The surface the binder covered lay mostly near the C-terminal end of the target, a NUDIX domain-containing protein from a Candidatus Saccharibacteria bacterium. Short helices, loops and a strand formed a patch mixing hydrophobic side chains, charges and exposed backbone.

Target sequence: MVERQQVRLAVYIIFRNQEGKILFIRRHNTGWKDGEYTLPAGHVDPGETAISACIHESFEEVCLKIKPEDLRLINTTQYQKPDASEPNYINLYFECLDYEGSPRIGEPEKCDDLIWVGTNEFHTIPIIDSVLLSLKAALNNIPYSSIGFKNK

Starting binder, a 63-residue minibinder: SPEEEFFRLSAIAREAFKELEEMEKAGGDPEDVEALEKAAIEIFNAIDKEILKKIYEEQAKER

This is the structural model for those sequences.
Amino acid sequence: MVERQQVRLAVYIIFRNQEGKILFIRRHNTGWKDGEYTLPAGHVDPGETAISACIHESFEEVCLKIKPEDLRLINTTQYQKPDASEPNYINLYFECLDYEGSPRIGEPEKCDDLIWVGTNEFHTIPIIDSVLLSLKAALNNIPYSSIGFKNK
Amino acid sequence: SPEEEFFRLSAIAREAFKELEEMEKAGGDPEDVEALEKAAIEIFNAIDKEILKKIYEEQAKER
Repeated sequence: MVERQQVRLAVYIIFRNQEGKILFIRRHNTGWKDGEYTLPAGHVDPGETAISACIHESFEEVCLKIKPEDLRLINTTQYQKPDASEPNYINLYFECLDYEGSPRIGEPEKCDDLIWVGTNEFHTIPIIDSVLLSLKAALNNIPYSSIGFKNK
Repeated sequence: SPEEEFFRLSAIAREAFKELEEMEKAGGDPEDVEALEKAAIEIFNAIDKEILKKIYEEQAKER
């Protein structure tokens, strides 16, 4: 029997408004990267598709209703945390240009800010560095990225 | 490497954001706030360069 690499799956959703700005939320009281901005995101649970995760995370975190046909996978990032004993991640970055509702903070115990930021204004907020790297790759039409892997 | 330099620059940017936040809370001198904001932009320009280098280097390896 051949052992297979196990990974955790997460989805990240890139929402754009009519001006082309991207929706960010700020972490709060989570114990990790608090005060830094990220995209609406979440783990893909066992038995769930990445599309399904996008749908419920969008509603839970930012109160937006979306349809599967409005999601486009535009970057996949393979991420290895600095501690090599931790599993690596497959982070799926989806773009969503059509949605129902106006974004609002859905989980205020874990999120204390929600803003639209232009792609030329990323310098104005502290974005989680791995998210910034993957987002920039996605915006440069790079369908695959890797972070944290050493040359071997 | 570009990735290592990106993380180094990102840490510097994070500290700059902390300083800006503290300065704004304390009612800091507008000229000092502006100078730090300009430094933050320069850091992000360097960050962009390292991201592009990483992208191009990874594409060259896959050839």

The binder's first helix laid Phe6 and Phe7 beside the target's Asp129, and Phe17 along the target's His123 to Pro126. Its second helix ran from target His123 past Leu133 and Lys136 to Ser146. Every structure and outcome here came from computational prediction, and none was tested experimentally. Each candidate was compared with the reference, the best design up to that point, and all mutations were in the binder.

## Candidate 1: Q59N

Q59N was predicted to leave binding about the same. Binder Gln59 had rested against target Ile142. In a different pose, the shorter asparagine met target Tyr144 and hydrogen-bonded to Ser146. The new bond brought no clear advantage, and the starting design remained the reference.

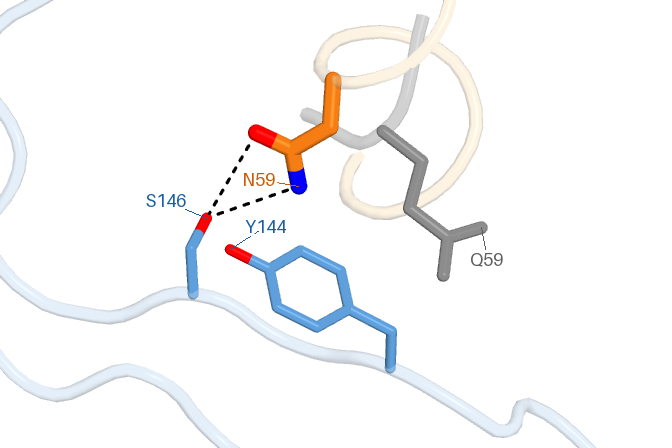
Q59N near target Tyr144 and Ser146, with the old binder laid onto the new pose; in close-ups, old side chains are gray, new ones orange and target residues blue. Only one of the repeated predictions is pictured each time, with dashes for its possible hydrogen bonds; the discussion ignores those that don't recur across predictions.

## Candidate 2: F44Y

F44Y was predicted to boost binding. Binder Phe44 had touched target Phe122, His123 and Leu132, whereas the tyrosine kept only His123. The contacts did not explain the gain, although a ring with a hydroxyl might suit a partly exposed site. This candidate became the reference.

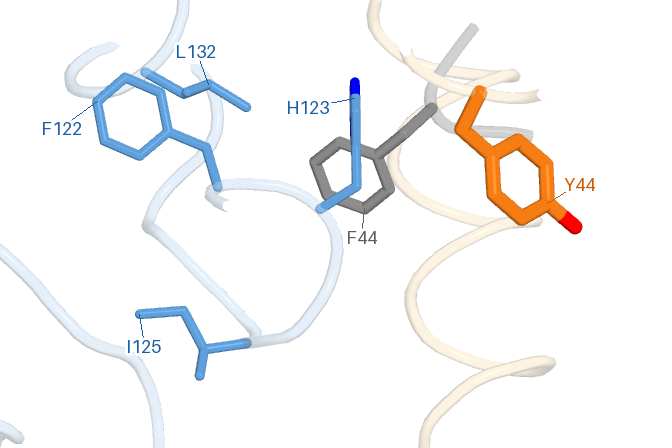
F44Y with target Phe122, His123, Ile125 and Leu132.

## Candidate 3: R14Q+F17H+E62R

With R14Q+F17H+E62R, predicted binding diminished sharply. Binder Arg14 had formed salt bridges with target Glu36 and Asp129, which neutral glutamine could not, though it kept a hydrogen bond to the Ile127 backbone. In a shifted pose, binder His17 bonded to the target's His123 backbone, and Arg62 only grazed target Lys152. The lost charge pairing was a plausible cause, but no mutation was isolated, and the set was dropped.

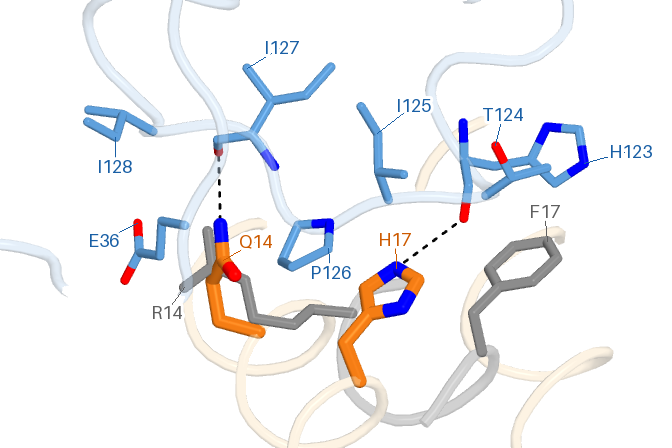
R14Q and F17H with target Glu36 and the stretch from His123 to Ile128.

## Candidate 4: E4D+E62R

E4D+E62R made no appreciable difference to predicted binding. Binder position 4 had no lasting target contact with either acid. Arg62, unlike the glutamate before it, reached target Tyr144 and hydrogen-bonded to its backbone. A bond from the binder's tip apparently counted for little, and the reference stood.

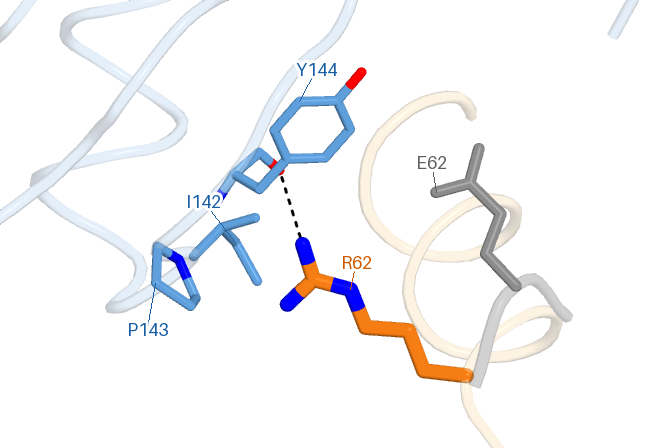
E62R near target Ile142, Pro143 and Tyr144, with the old binder laid onto the new pose.

## Candidate 5: F17H+D32A+K53P

F17H+D32A+K53P was predicted to boost binding. Binder Phe17 had leaned on target His123 and Thr124. The histidine extended along Ile125 and Pro126 and hydrogen-bonded to the backbone of His123 and Ile125, using ring nitrogens that phenylalanine lacks.

Binder positions 32 and 53 made no steady target contact before or after. Still, the pose shifted, and proline can bend a helix, so histidine could not take sole credit. All three mutations entered the reference.

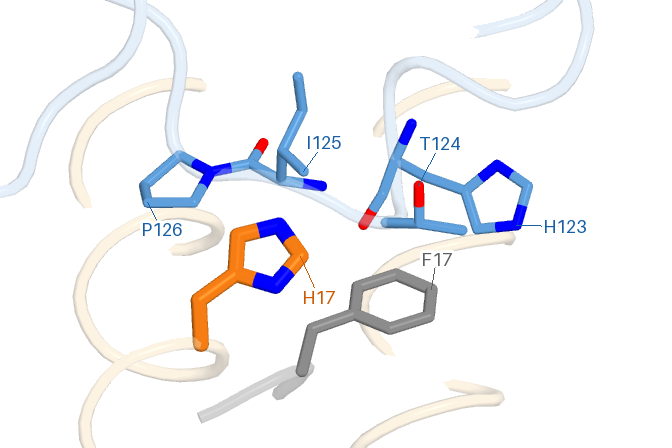
F17H with target His123, Thr124, Ile125 and Pro126.

## Candidate 6: F6Y+H17W

F6Y+H17W was predicted to diminish binding greatly. Tryptophan at binder position 17 still covered target Thr124 to Pro126 but lost the histidine's backbone hydrogen bonds. Binder Tyr6 bonded to the target's Asp129 backbone and gave up Leu132, while binder Tyr44 lost target Phe122 and Leu132. The larger rings may have unsettled the fit, and neither was kept.

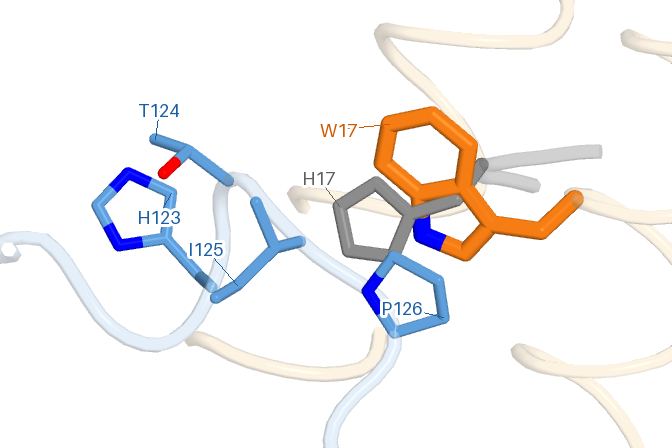
H17W with the target stretch from His123 to Pro126.

## Candidate 7: R14Q+E62R

Predicted binding diminished with R14Q+E62R. Binder Gln14 hydrogen-bonded to target Glu36 and the Ile127 backbone, and removed a positive charge from beside target Lys33, but it forfeited the salt bridges to Glu36 and Asp129. Binder Arg62 bonded to target Ser146, which the glutamate had only brushed. The new bonds seemingly failed to repay the lost charge pairing here, and the reference was retained.

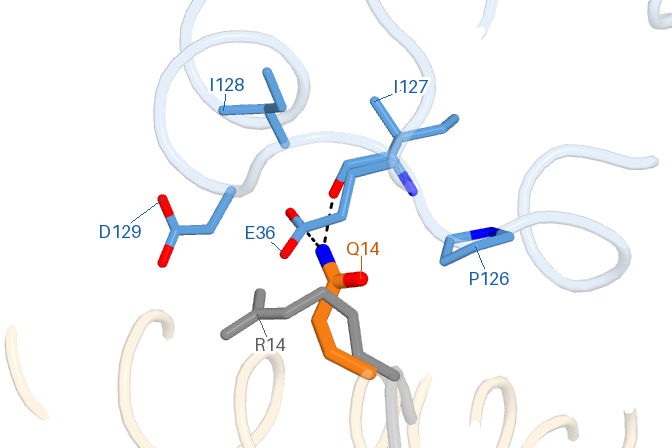
R14Q with target Glu36 and Pro126 to Asp129.

## Candidate 8: H17F+Q59M

H17F+Q59M was predicted to diminish binding severely, and the complex could not be placed reliably. Binder His17 had bonded to the target backbone at His123 and Ile125, and Gln59 at Ser146. Neither replacement could offer the same polar groups. Phe17 had been workable in earlier designs, so the surrounding sequence or the combined loss probably mattered. Both mutations were discarded.

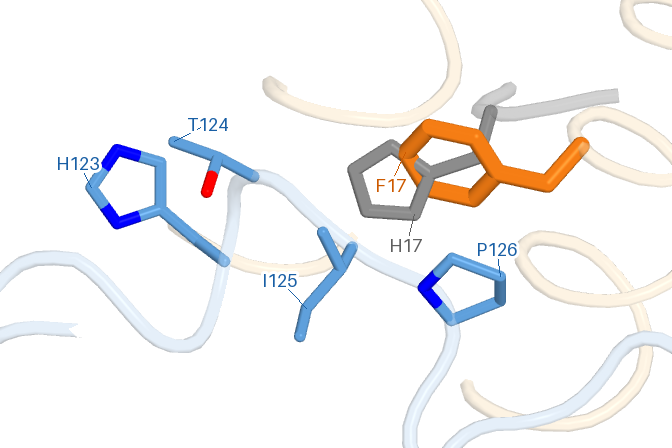
H17F with target His123, Thr124, Ile125 and Pro126.

## Candidate 9: F6A+L52Y

For F6A+L52Y, predicted binding diminished steeply, and no dependable pose emerged. Binder Phe6 had covered target Leu132 and Leu133, and Leu52 had lain against target Lys136. Alanine would leave much of that leucine pair uncovered, while tyrosine might crowd the lysine. Either could have done the damage, and the reference was unchanged.

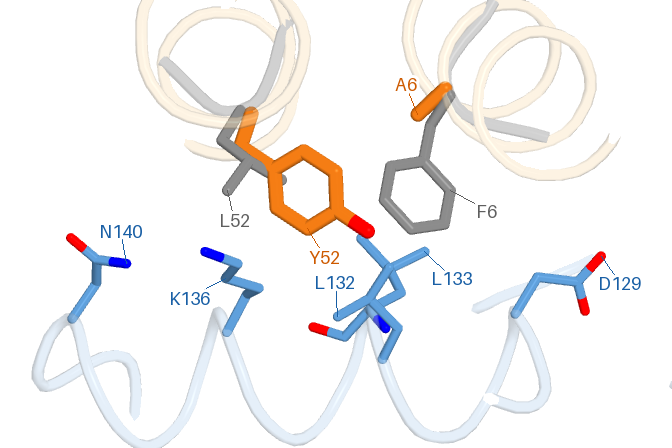
L52Y and F6A near target Leu132, Leu133 and Lys136, with the candidate laid onto the earlier design's pose.

## Candidate 10: F6I+E21D+Y44M

F6I+E21D+Y44M was predicted to diminish binding heavily, leaving the binder's position uncertain. Binder Glu21 had scarcely reached target Arg26. Phe6 and Tyr44, however, had both touched target Leu132, with Phe6 also on Leu133 and Tyr44 on Phe122 and His123. Their replacements were hydrophobic but lacked flat rings, which suggested that shape mattered. None was adopted.

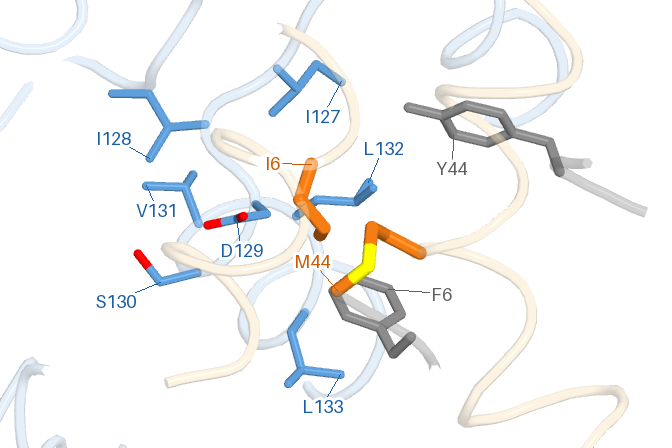
Y44M and F6I near target Ile127 to Leu133, with the candidate laid onto the earlier design's pose.

## Candidate 11: E3K+F6L

E3K+F6L brought a large predicted drop in binding, with no trustworthy arrangement of the chains. Binder Glu3 had touched target Ile147 and hydrogen-bonded to the Gly148 backbone, and lysine reversed its charge. Leucine removed the ring over target Leu132 and Leu133. Every candidate replacing Phe6 had fared badly, though each carried other mutations too. The reference held.

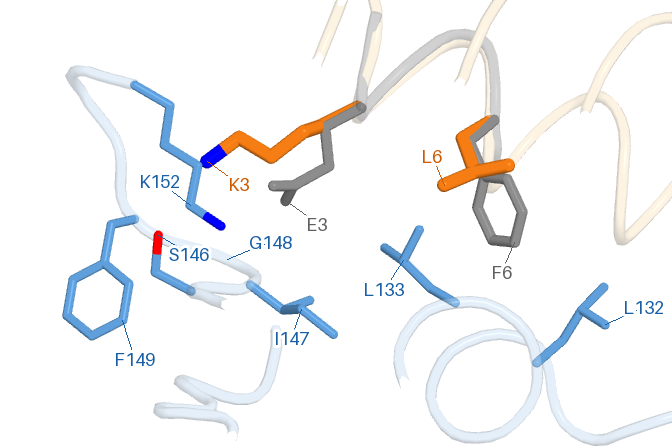
E3K and F6L near target Leu132, Leu133, Ile147 and Gly148, with the candidate laid onto the earlier design's pose.

## Candidate 12: Y44E+Q59E

Y44E+Q59E was predicted to diminish binding. Binder Glu44 gained hydrogen bonds to target His123 and a salt bridge to Lys136, but lost the tyrosine's contact with Leu132. Binder Glu59 lost the bond to the target's Ser146 backbone and only skimmed that region. Stripping water from a charge is costly, which may have outweighed the new polar contacts. The pair was set aside.

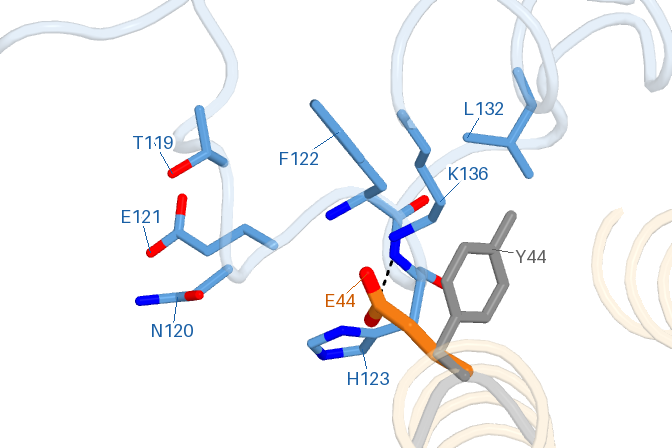
Y44E with target Phe122, His123, Leu132 and Lys136.

## Candidate 13: E62R

E62R alone left predicted binding essentially unchanged. The arginine hydrogen-bonded to target Asn151, where binder Glu62 had lightly touched Ser146 and Lys152. Its partner had differed in every candidate, as might be expected of a mobile chain end. It was not kept, but its neutrality pointed to R14Q as the likelier liability in candidate 7.

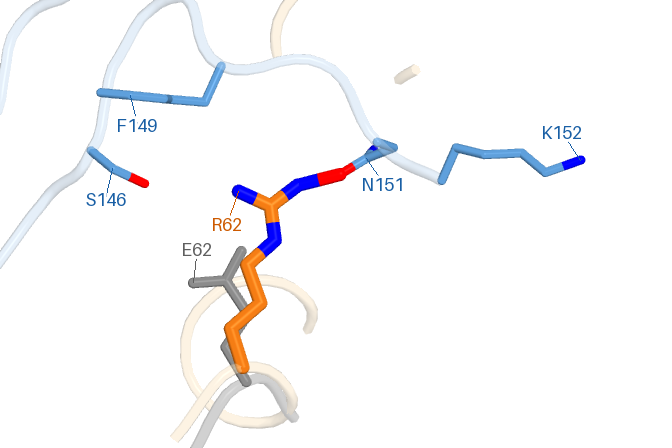
E62R with target Ser146, Phe149, Asn151 and Lys152.

## Candidate 14: S10V+R14Q

S10V+R14Q was predicted to boost binding. Binder Ser10 had hardly met the target, while the bulkier valine settled against target Asp129. Binder Gln14 again traded salt bridges for hydrogen bonds to target Glu36 and the Ile127 backbone, and Phe7 lost contact with target Leu133.

Candidate 7 had carried the same glutamine on the same reference and done worse. Valine may therefore have filled a gap that made the arginine dispensable, although S10V was never tried alone. Both mutations went into the reference.

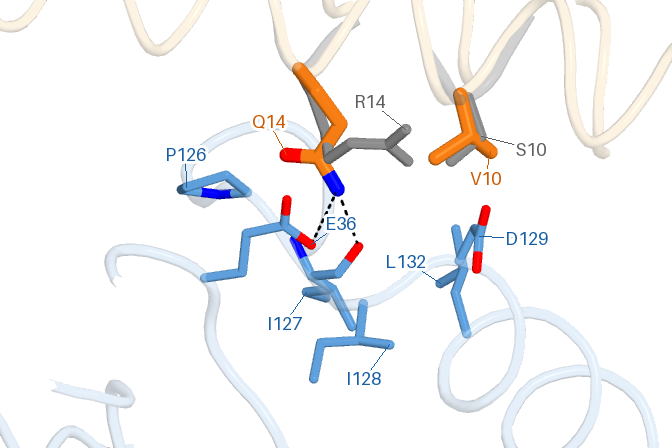
R14Q and S10V with target Glu36, Pro126, Ile127 and Asp129.

## Candidate 15: A16L+I55V

Binding was predicted to hold level with A16L+I55V. Binder position 16 had no steady target contact in either form, and Val55 grazed target Leu133 much as isoleucine had. A salt bridge appeared between binder Glu4 and target Lys150 without evident benefit. The reference stayed as it was.

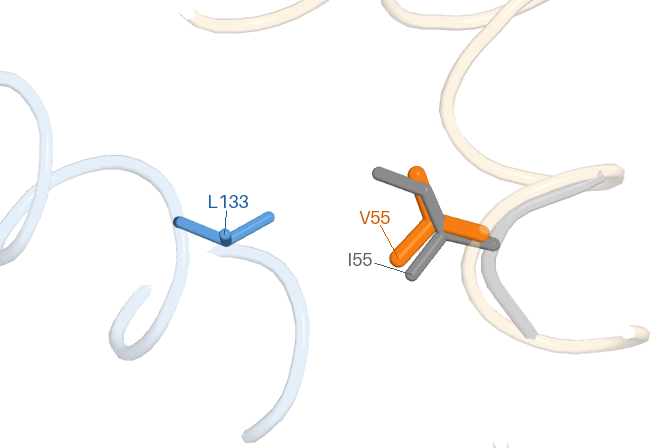
I55V beside target Leu133.

## Candidate 16: A40I+Y56F

A40I+Y56F was predicted to boost binding. Binder Ala40 had scarcely reached target His123, and the longer isoleucine made firm contact. Binder Phe56 gave up the tyrosine's hydrogen bonds to the target backbone at Lys136 and Ala137, but nestled against both residues, plus Asn140 and Ile142.

Elsewhere, binder Ile55 closed onto target Leu133, Gln59 moved its bond from target Ser146 to Ser145, and Gln14 lost its bond to target Glu36. Closer nonpolar packing plausibly outweighed the lost bonds, though the two mutations could not be separated. This became the reference.

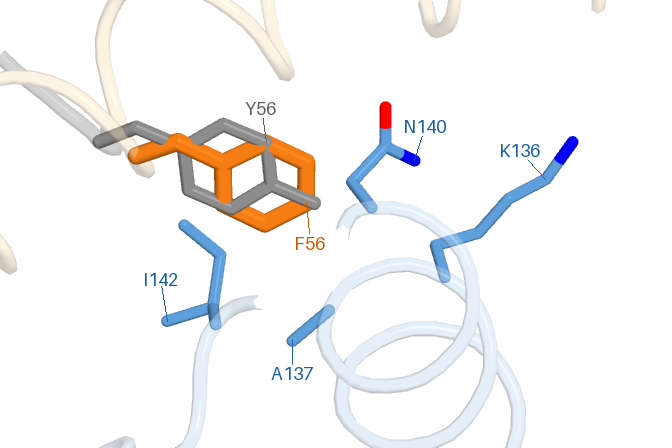
Y56F with target Lys136, Ala137, Asn140 and Ile142.

## Candidate 17: E3Y

E3Y neither boosted nor diminished predicted binding appreciably. The tyrosine lay against target Leu133, abandoning the glutamate's contact with Ile147 and its bond to the Gly148 backbone. The exchange seemed even, so the reference was kept. That bond was apparently replaceable, adding some suspicion to F6L in candidate 11.

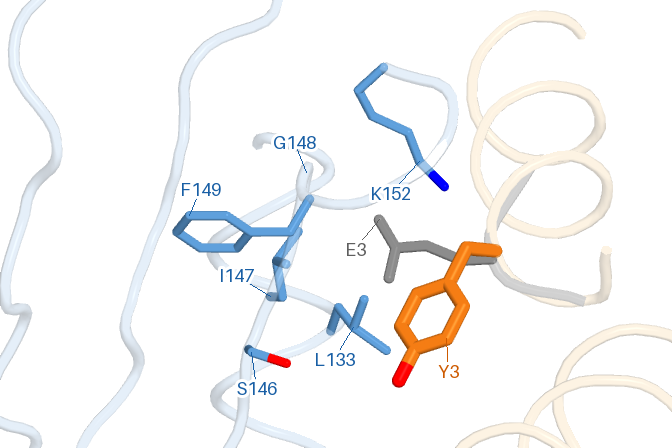
E3Y with target Leu133, Ile147 and Gly148.

## Candidate 18: E21L+I41E

With E21L+I41E, predicted binding stayed about the same. Binder position 21 made no lasting target contact either way, and Glu41 rested on target His123 as the isoleucine had. That edge of the site appeared to tolerate a charge, perhaps because it remained open to water. Neither mutation was carried forward.

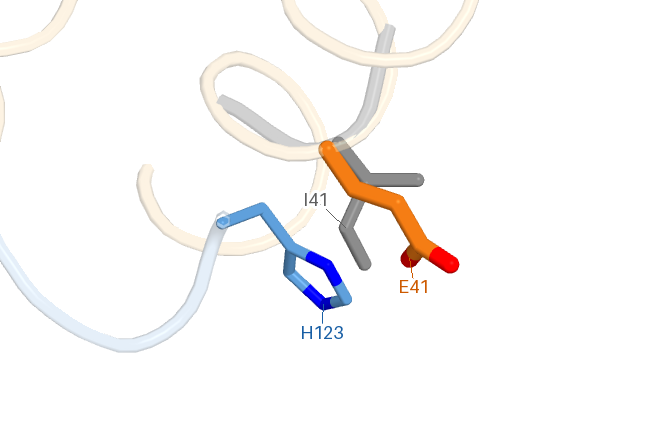
I41E beside target His123.

## Candidate 19: F7R+H17D

F7R+H17D was predicted to diminish binding drastically. Binder Phe7 had spanned target Asp129, Leu133 and Ile147, while arginine retained only Asp129. Binder Asp17 lost all of the histidine's steady contacts, and Ile40 and Tyr44 lost packing around target Phe122, His123 and Leu132. Replacing both rings with charges seemed to loosen the interface well beyond the mutated positions. The pair was rejected.

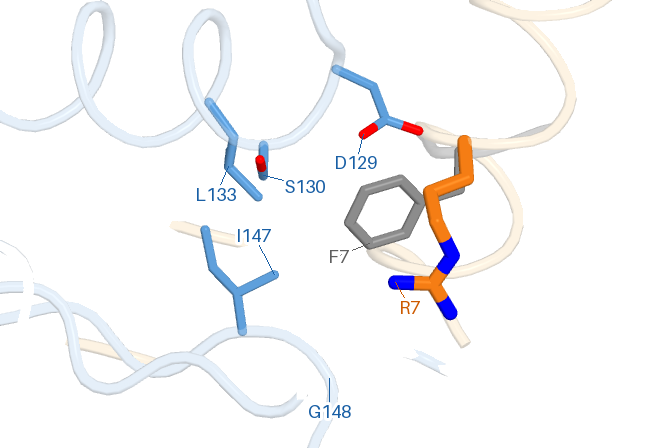
F7R with target Asp129, Ser130, Leu133, Ile147 and Gly148.

## What the predictions favored

The best design overall was candidate 16, carrying S10V+R14Q+F17H+D32A+A40I+F44Y+K53P+Y56F. It was predicted to bind far better than the starting design, with a confidently modelled interface.

Final binder: SPEEEFFRLVAIAQEAHKELEEMEKAGGDPEAVEALEKAIIEIYNAIDKEILPKIFEEQAKER

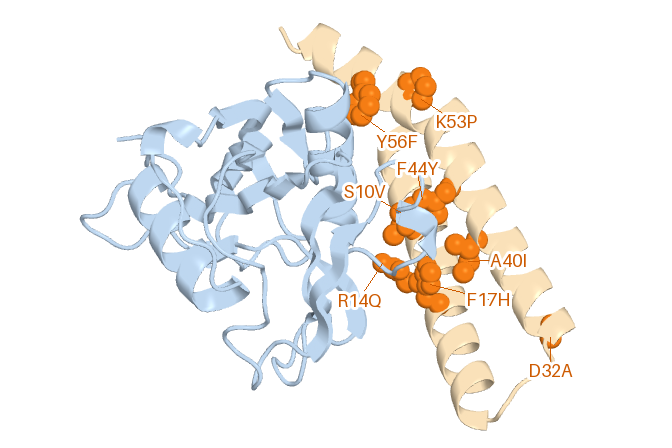
The whole final complex, with the target pale blue, the binder pale orange and side chains that differ from the start as orange spheres.

The predictions favored aromatic cover for the target's hydrophobic residues: binder Phe6 and Phe7 over Leu132, Leu133 and Ile147, Tyr44 against Phe122, His123 and Leu132, and Phe56 beside Ala137 and Ile142. Branched nonpolar side chains at binder positions 10 and 40 suited the spaces by target Asp129 and His123.

Along the target's exposed backbone from His123 to Ile127, they favored compact hydrogen-bonding partners: binder His17, and Gln14 when accompanied by Val10. Binder Asp48 retained its salt bridge to target Lys136, though it was never varied. Binder positions 3, 41 and 62 were more forgiving, and new hydrogen bonds near the binder's tail offered no clear gain.

The changes to avoid, on evidence mostly from combined mutations, were replacing Phe6, putting charges at binder positions 7, 17 or 44, enlarging His17, and removing Arg14 while position 10 remained serine. Overall, the predictions favored closely fitted rings and nonpolar side chains, with polar groups placed where the target's backbone could accept them.